# Shaping a minibinder for a Vibrio enzyme, one swap at a time

An arginine sits on one of the target's helices just past a row of leucines, placing a positive charge beside a greasy patch. Loops and further helices, many carrying arginines of their own, complete the site. The target is citrate lyase holo-[acyl-carrier protein] synthase from Vibrio, and the binder is a helical miniprotein of 66 residues. Every structure and outcome here is a computed prediction, untested by experiment.

Target sequence: MYSGPTISLQQLLTSREERAEKQRAWSRELAAPLVSFTINMVGPIKRNQIAKTAFDHGIHAIKDACVLHDIEIKRAQATDNDAGYQMLFCMANIEALYLKKIMLAIEETHPLGRLFDIDVIDSKGVLLSRDDFELVRRRCLICDEQAKVCARTQAHSLQQLIEKMSEMVNELDSK

Starting binder: SVIRRLIELLKPFLTPEQQKPLRPVERMVDAGFPAHETLIELLDTAQYMGFSKDVYDDNYEEAKNQ

A model of the two together, with the target as the first chain:
């Protein structure tokens, strides 16, 4: 499950810069809200089966929400490389604030939502912050009762986090 | 700054050797880079080092409240 190319931190940060440039270019060209989707994958192996499975589920969840809310996807581009899995959507027929609420609901309610990183960029190219919404403090991936302590202390090893993420995707795929 | 406080909240979990990837982020703070660019790089660096996003986000909220 957690197997794939090891990326250097420099390569990862370069990939982040390339993604940000694409977002700015699409904002200038399309003047419409964007949805940027990646997976919250820990460690130096970003392109792995856990991340791929979570990515595919998140893409389906985003597309299903678009059908449900009558949102047109004007453009979509996936990127799949050693920095992991990234999707950029341009959405039409929706105000960015409402789009943000829909995307937050996916992150909060989807079985894999804790693994999703869904950003909304408004038609002016401004990233919408979740701080503008009343949100319940997230629980630790591994433990519920210790969320405050766990969230502040890095109480879990990288291996424990990877095992939990693997369990989450395997359970969803097995029904 | 909020970012400097966030960095200080993350350091106790790292040996001095493990703190080296934070030095470029500290230089961005010292150079006056926009906060949002610096926070994005810090998040990527933290996750690369094994901080879950949950841990990062909660420490960021703590840093904002100091």
């Amino acid at each position: 499950m957690y197997s794939g190319p090891t990326i250097s931190l420099q390569q990862l940060l370069t990939s982040r810069e390339e993604r940000a440039e694409k977002q700015r270019a699409w904002s200038r060209e399309l003047a419409a809200p964007l949805v940027s989707f990646t997976i919250n994958m820990v460690g130096p192996i970003k392109r792995n089966q856990i991340a791929k499975t979570a990515f595919d589920h998140g893409i389906h969840a985003i597309k299903d929400a678009c059908v449900l809310h009558d949102i047109e996807i004007k453009r979509a581009q996936a990127t799949d490389n050693d920095a992991g899995y990234q999707m950029l959507f341009c959405m039409a027929n929706i105000e960015a604030l409402y789009l943000k609420k829909i995307m937050l609901a996916i992150e909060e309610t989807h079985p894999l939502g804790r693994l999703f990183d869904i950003d909304v960029i408004d038609s002016k190219g401004v990233l919408l912050s979740r701080d503008d919404f009343e949100l319940v403090r997230r629980r630790c991936l591994i433990c519920d009762e210790q969320a405050k302590v766990c969230a502040r202390t890095q109480a879990h090893s990288l291996q424990q986090l990877i095992e939990k993420m693997s369990e989450m995707v395997n359970e969803l795929d097995s029904k | 700054s909020v970012i400097r406080r966030l960095i200080e909240l993350l350091k106790p979990f790292l040996t001095p050797e493990q703190q080296k990837p934070l030095r470029p982020v500290e230089r961005m703070v010292d150079a006056g880079f926009p906060a949002h660019e610096t926070l994005i790089e810090l998040l990527d660096t933290a996750q690369y080092m094994g901080f879950s996003k949950d841990v990062y986000d909660d420490n960021y909220e703590e840093a904002k409240n100091q």

Each mutant makes one swap in the running best, initially the starting binder, and is compared with it.

## 1. Ile40Gly

Does Ile40Gly send predicted binding up, down or nowhere? Up, by a lot. In the binder's third helix, Ile40 rests against the target's Arg16. Glycine gives up the side chain and hydrogen bonds to that arginine through its backbone, which suggests that the isoleucine was blocking a closer approach.

Nearby, binder Asp44 now packs against Arg16 as well as pairing with its charge, while the binder's loop at Gly50 and Phe51 lets go of target Gln154. Gly40 is carried forward.

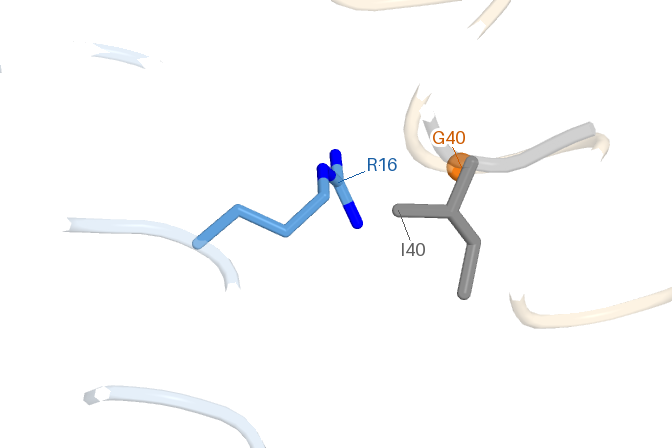
Ile40Gly beside target Arg16, with the old side chain in gray, the new residue in orange and the target in blue. Each close-up shows one of several predicted models, with close polar atoms joined by dashes; a bond that most other predictions lack is treated as absent in the text.

## 2. Gln47Ser

Does Gln47Ser improve binding, or is it a liability? It is predicted to be a serious liability. Gln47, in the third helix, hydrogen bonds to target Asn40 and pairs backbone to backbone with target Gly43. With serine, the binder cannot be placed reliably, so there are no new contacts to read. The longer glutamine may help seat the helix against this target loop. Gln47 stays.

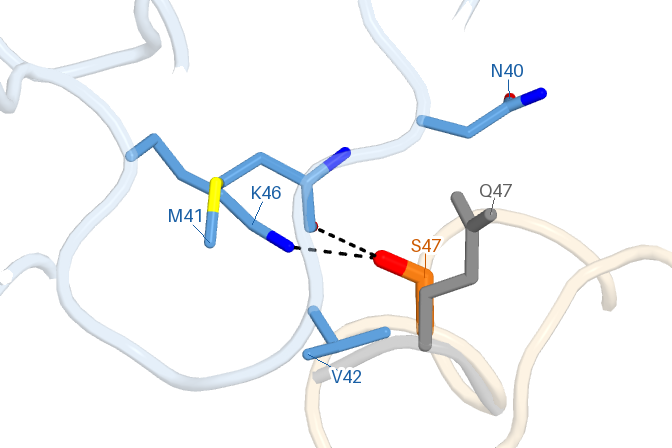
Gln47Ser with target Asn40, Met41, Val42 and Lys46.

## 3. Leu9Lys

Is the binder worse after Leu9Lys than the running best? Yes, it is predicted to bind far worse. Neither residue makes a consistent target contact from this spot in the binder's first helix. Yet the binder shifts, its Asp54 loses a hydrogen bond to the backbone of target Leu141, and its Glu62 loses a salt bridge to target Lys148. The leucine probably supports the binder's own fold, where a charge would be hard to bury. The swap is dropped.

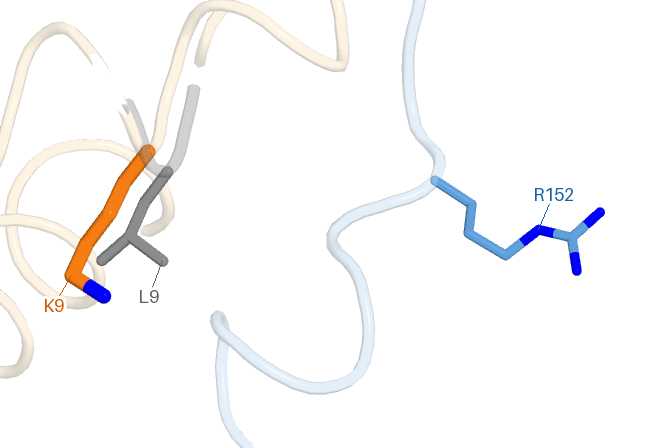
The binder's Leu9Lys swap with target Arg152.

## 4. Glu41His

In which direction does Glu41His push binding? Upward, in the prediction. Glu41, in the third helix, leans on target Leu13 but puts its negative charge near target Glu17. Histidine keeps the leucine contact and hydrogen bonds to Glu17, plausibly turning repulsion into attraction.

Binder Asp44 also picks up target Leu12 as binder Tyr48 releases it, and binder Thr45 meets target Leu9. His41 joins the running best.

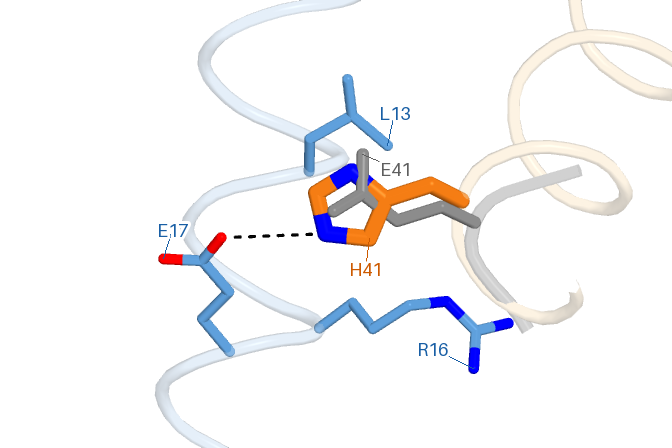
Glu41His with target Leu13, Arg16 and Glu17.

## 5. Thr45Trp

Compared with the running best, does Thr45Trp improve binding? No, predicted binding declines. Both side chains reach from the third helix to target Leu9, so the big ring finds no new partner, and binder Gln47 loses its hydrogen bond to target Asn40. Threonine may simply fit this space better, and it stays.

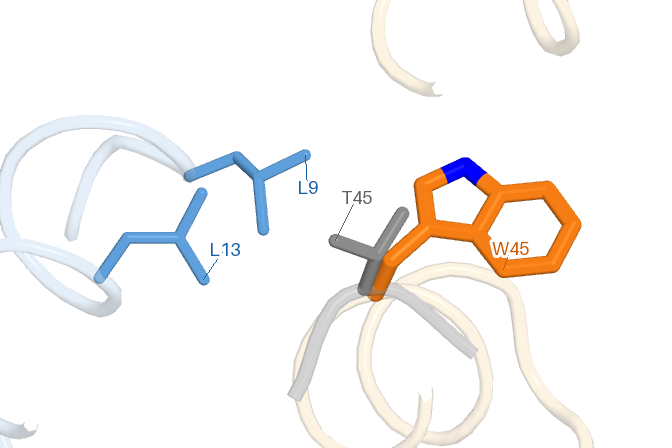
Thr45Trp with target Leu9 and Leu13.

## 6. Phe13Tyr

Is predicted binding up, down or flat with Phe13Tyr? Essentially flat. Phe13, in the first helix, lies against target Ala151 and Gln154. Tyrosine keeps these contacts, touches target Arg152 and hydrogen bonds to its backbone. An exposed hydrogen bond often just replaces one with water, which may be why it adds so little. The running best is unchanged.

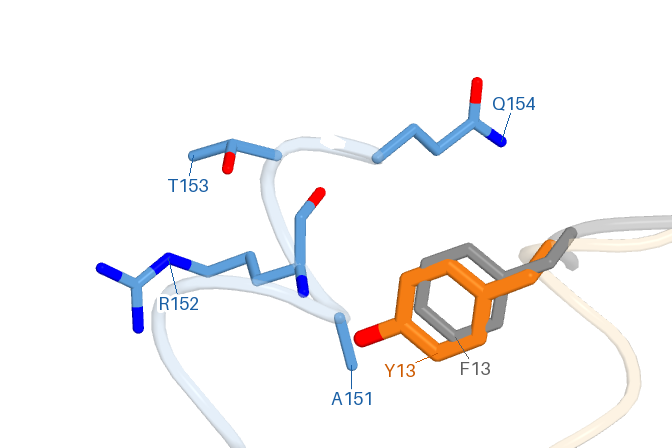
Phe13Tyr with target Ala151, Arg152, Thr153 and Gln154.

## 7. Tyr48Phe

Does Tyr48Phe help binding or hurt it? It is predicted to hurt badly. At the end of the third helix, Tyr48 nestles among target Ile7, Ser8, Leu9 and Pro44 and hydrogen bonds to the backbone of Ile7. Phenylalanine keeps the packing and adds target Leu12, but loses the bond along with the hydroxyl.

Elsewhere, binder Ser52 leaves target Leu161, while binder Phe13 gains a backbone hydrogen bond to target Gln154 and binder Lys53 a salt bridge to target Asp117. The cost could reflect this wider rearrangement as much as the missing hydroxyl. Tyr48 stays.

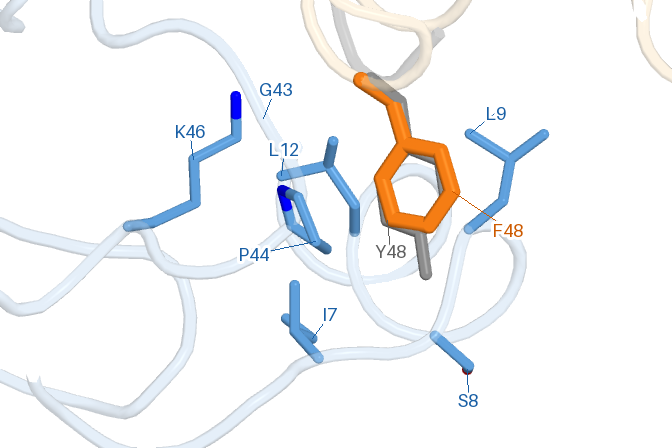
Tyr48Phe with target Ile7, Ser8, Leu9, Leu12 and Pro44.

## 8. Asp54Glu

Does Asp54Glu make a worse binder than the running best? No, it is predicted to bind about the same. Asp54, in the fourth helix, forms salt bridges with target Arg114 and Arg138 and hydrogen bonds to the backbone of target Leu141. The longer glutamate trades all this for packing against target Arg139. The contacts don't explain the tie, though keeping a negative charge among these arginines may be enough. Asp54 is retained.

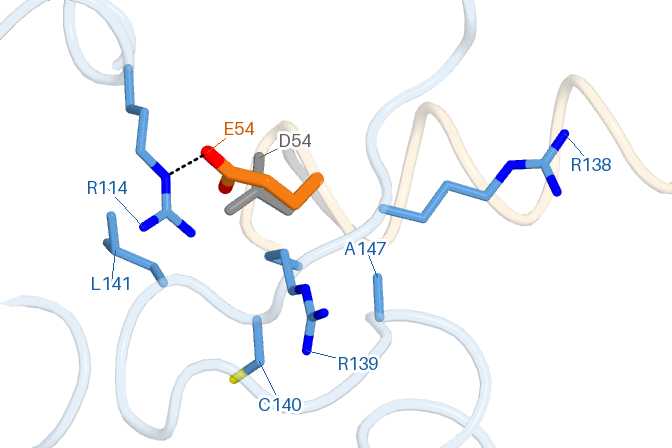
Asp54Glu with target Arg114, Arg138, Arg139 and Leu141.

## 9. Phe51Val

Which way does Phe51Val move predicted binding? Upward. Position 51 lies in the loop between the third and fourth helices, and either residue only grazes target Val42. The differences are elsewhere: binder Pro21 meets target Leu9 as binder Thr45 eases off it, and binder Gln47 loses its hydrogen bond to target Asn40. A smaller loop residue may let the binder settle differently, but the contacts offer no clear explanation. Val51 is carried forward.

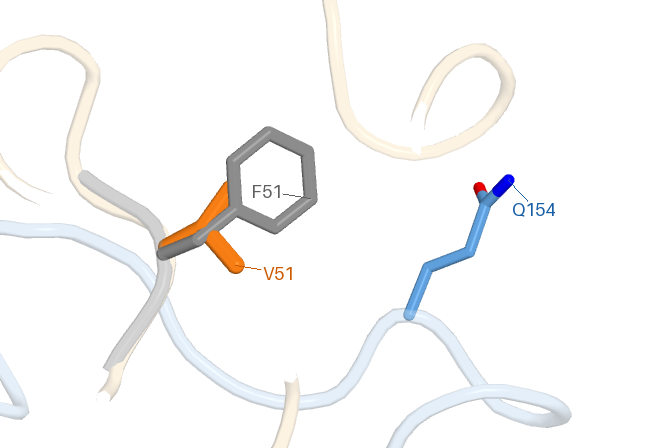
Phe51Val with target Gln154.

## 10. Phe33Glu

Does the Phe33Glu mutant bind better than the running best? No, predicted binding is on a par. This loop position, ahead of the third helix, has no lasting contact with the target as either a ring or an acid, which probably explains its tolerance. Phe33 remains.

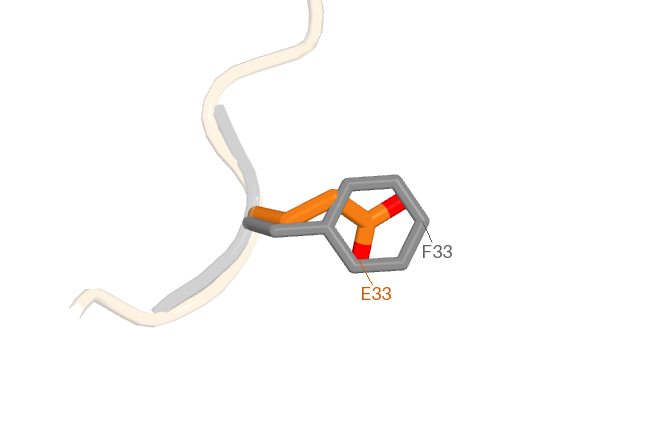
Phe33Glu, with no target residue near enough to draw.

## 11. Tyr48Phe with Val51

With Val51 in place, is predicted binding up, down or flat after Tyr48Phe? About flat. Tyr48 now hydrogen bonds to the backbones of target Ile7 and Leu9. Phenylalanine loses these bonds, keeps the ring's packing and again adds target Leu12.

This time the rest of the interface holds still. The same swap was very costly alongside Phe51, so the valine appears to make the binder less dependent on the hydroxyl. The running best keeps Tyr48.

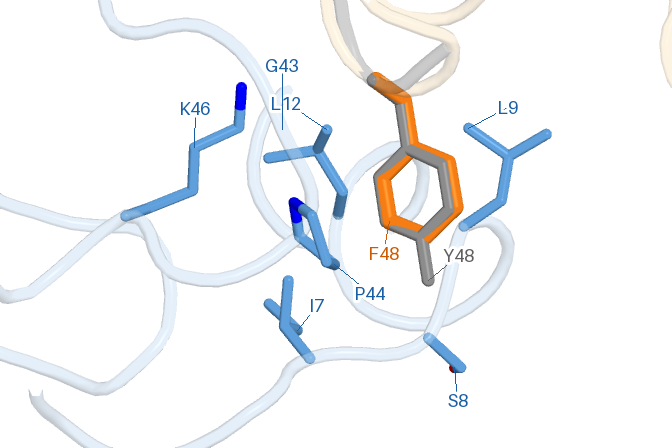
Tyr48Phe in the Val51 binder, with target Ile7, Ser8, Leu9, Leu12 and Pro44.

## 12. Phe13Tyr with Val51

Is Phe13Tyr an improvement or a liability in this background? Neither, as it is predicted to be neutral. Phe13 now touches only target Ala151, and tyrosine adds packing and a hydrogen bond with target Arg152. Meanwhile, binder Asp54 gains packing against target Arg138 and loses its bond to the backbone of target Leu141. Gains and losses may cancel, or the new bond may again be worth little. Phe13 stays.

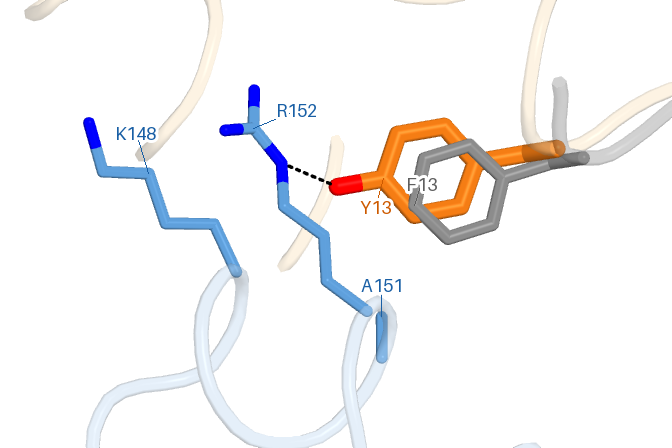
Phe13Tyr with target Lys148, Ala151 and Arg152.

## 13. Lys53Thr

Does Lys53Thr leave the binder worse than the running best? Yes, predicted binding is far worse. Lys53, at the start of the fourth helix, lies against target Asn40, with its positive charge near target Arg138. Threonine removes that apparent repulsion, yet no trustworthy bound arrangement emerges. Lysine's long chain may supply needed packing, or the branched threonine may unsettle the helix. The swap is dropped.

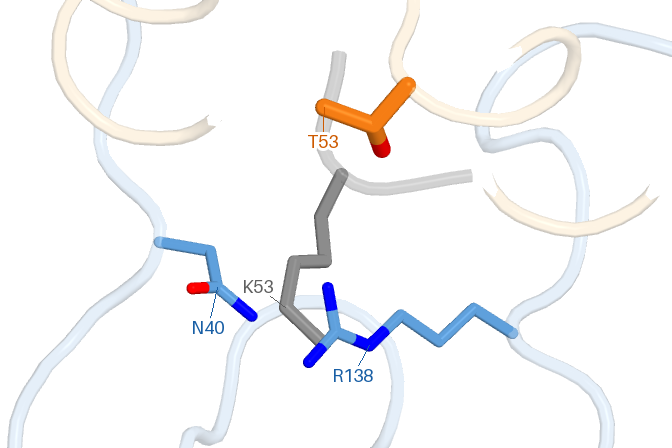
Lys53Thr with target Asn40 and Arg138.

## 14. Asp44Asn

Where does Asp44Asn push predicted binding? Downward. Asp44, in the third helix, fits against target Leu12, Leu13 and Arg16 and forms a salt bridge with the arginine. Asparagine makes only a hydrogen bond to Arg16, although binder Gln47 regains its bond to target Asn40. Aspartate and asparagine are nearly the same size, so the lost charge is the likely cause. Asp44 stays.

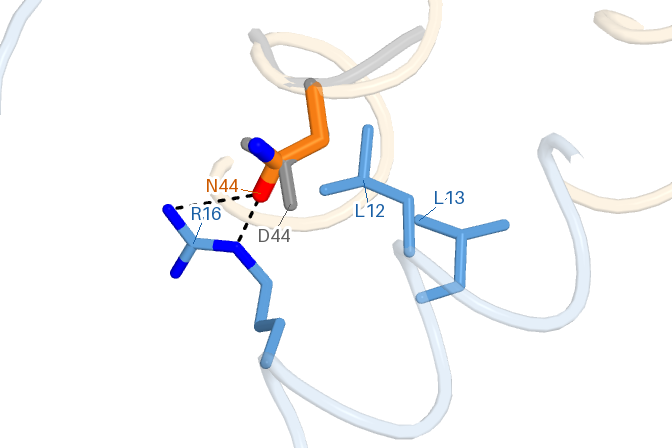
Asp44Asn with target Leu12, Leu13 and Arg16.

## 15. Thr45Ala

Set against the running best, does Thr45Ala improve binding? No, predicted binding falls. Thr45 only brushes target Leu9 and Leu13 in this design, whereas alanine sits against Leu9, so the contacts don't account for the loss. With tryptophan also faring worse, threonine's intermediate size or its hydroxyl may suit the spot. Thr45 is kept.

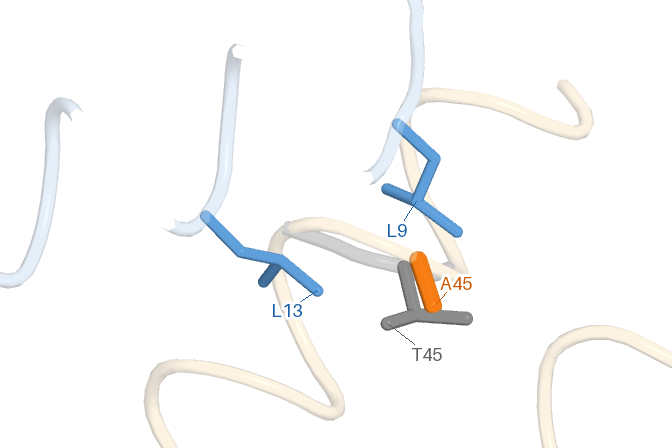
Thr45Ala with target Leu9 and Leu13.

## What this target wants

The best design overall combines Ile40Gly, Glu41His and Phe51Val, and is predicted to bind far better than the start, with a confidently modelled interface.

Final binder: SVIRRLIELLKPFLTPEQQKPLRPVERMVDAGFPAHETLGHLLDTAQYMGVSKDVYDDNYEEAKNQ

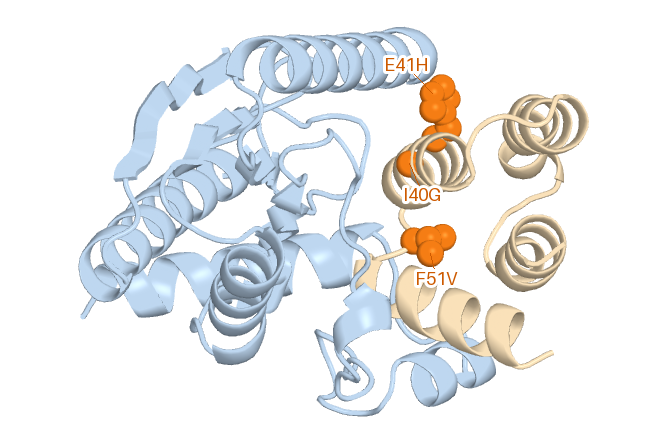
The whole final complex, with the target in pale blue, the binder in pale orange and the side chains that differ from the start as orange spheres.

The predictions favor a third helix fitted closely to the target's Arg16 and neighboring leucines. On the binder, that means glycine at 40 to bring the backbone to the arginine, a negative aspartate at 44 to pair with it, and histidine in place of an acid at 41, opposite target Glu17. Threonine is preferred at 45 and glutamine at 47. At 48 an aromatic ring lies between target Leu9 and Pro44, with tyrosine the safer choice across backgrounds.

Beyond that helix, the predictions favor valine over phenylalanine at binder position 51 and lysine over threonine at 53. The binder's Asp54, Asp57, Asp58 and Glu62 meet the target's Arg114, Arg138, Arg137 and Lys148, respectively, although only position 54 is varied here, and it accepts either acid. Binder position 13 takes phenylalanine or tyrosine, and 33 tolerates glutamate.

The swaps to avoid, on these predictions, are neutralizing the binder's Asp44, shortening Gln47 or Lys53, pushing Thr45 toward either extreme of size, and putting a charge at its Leu9, which seems to matter without steadily touching the target.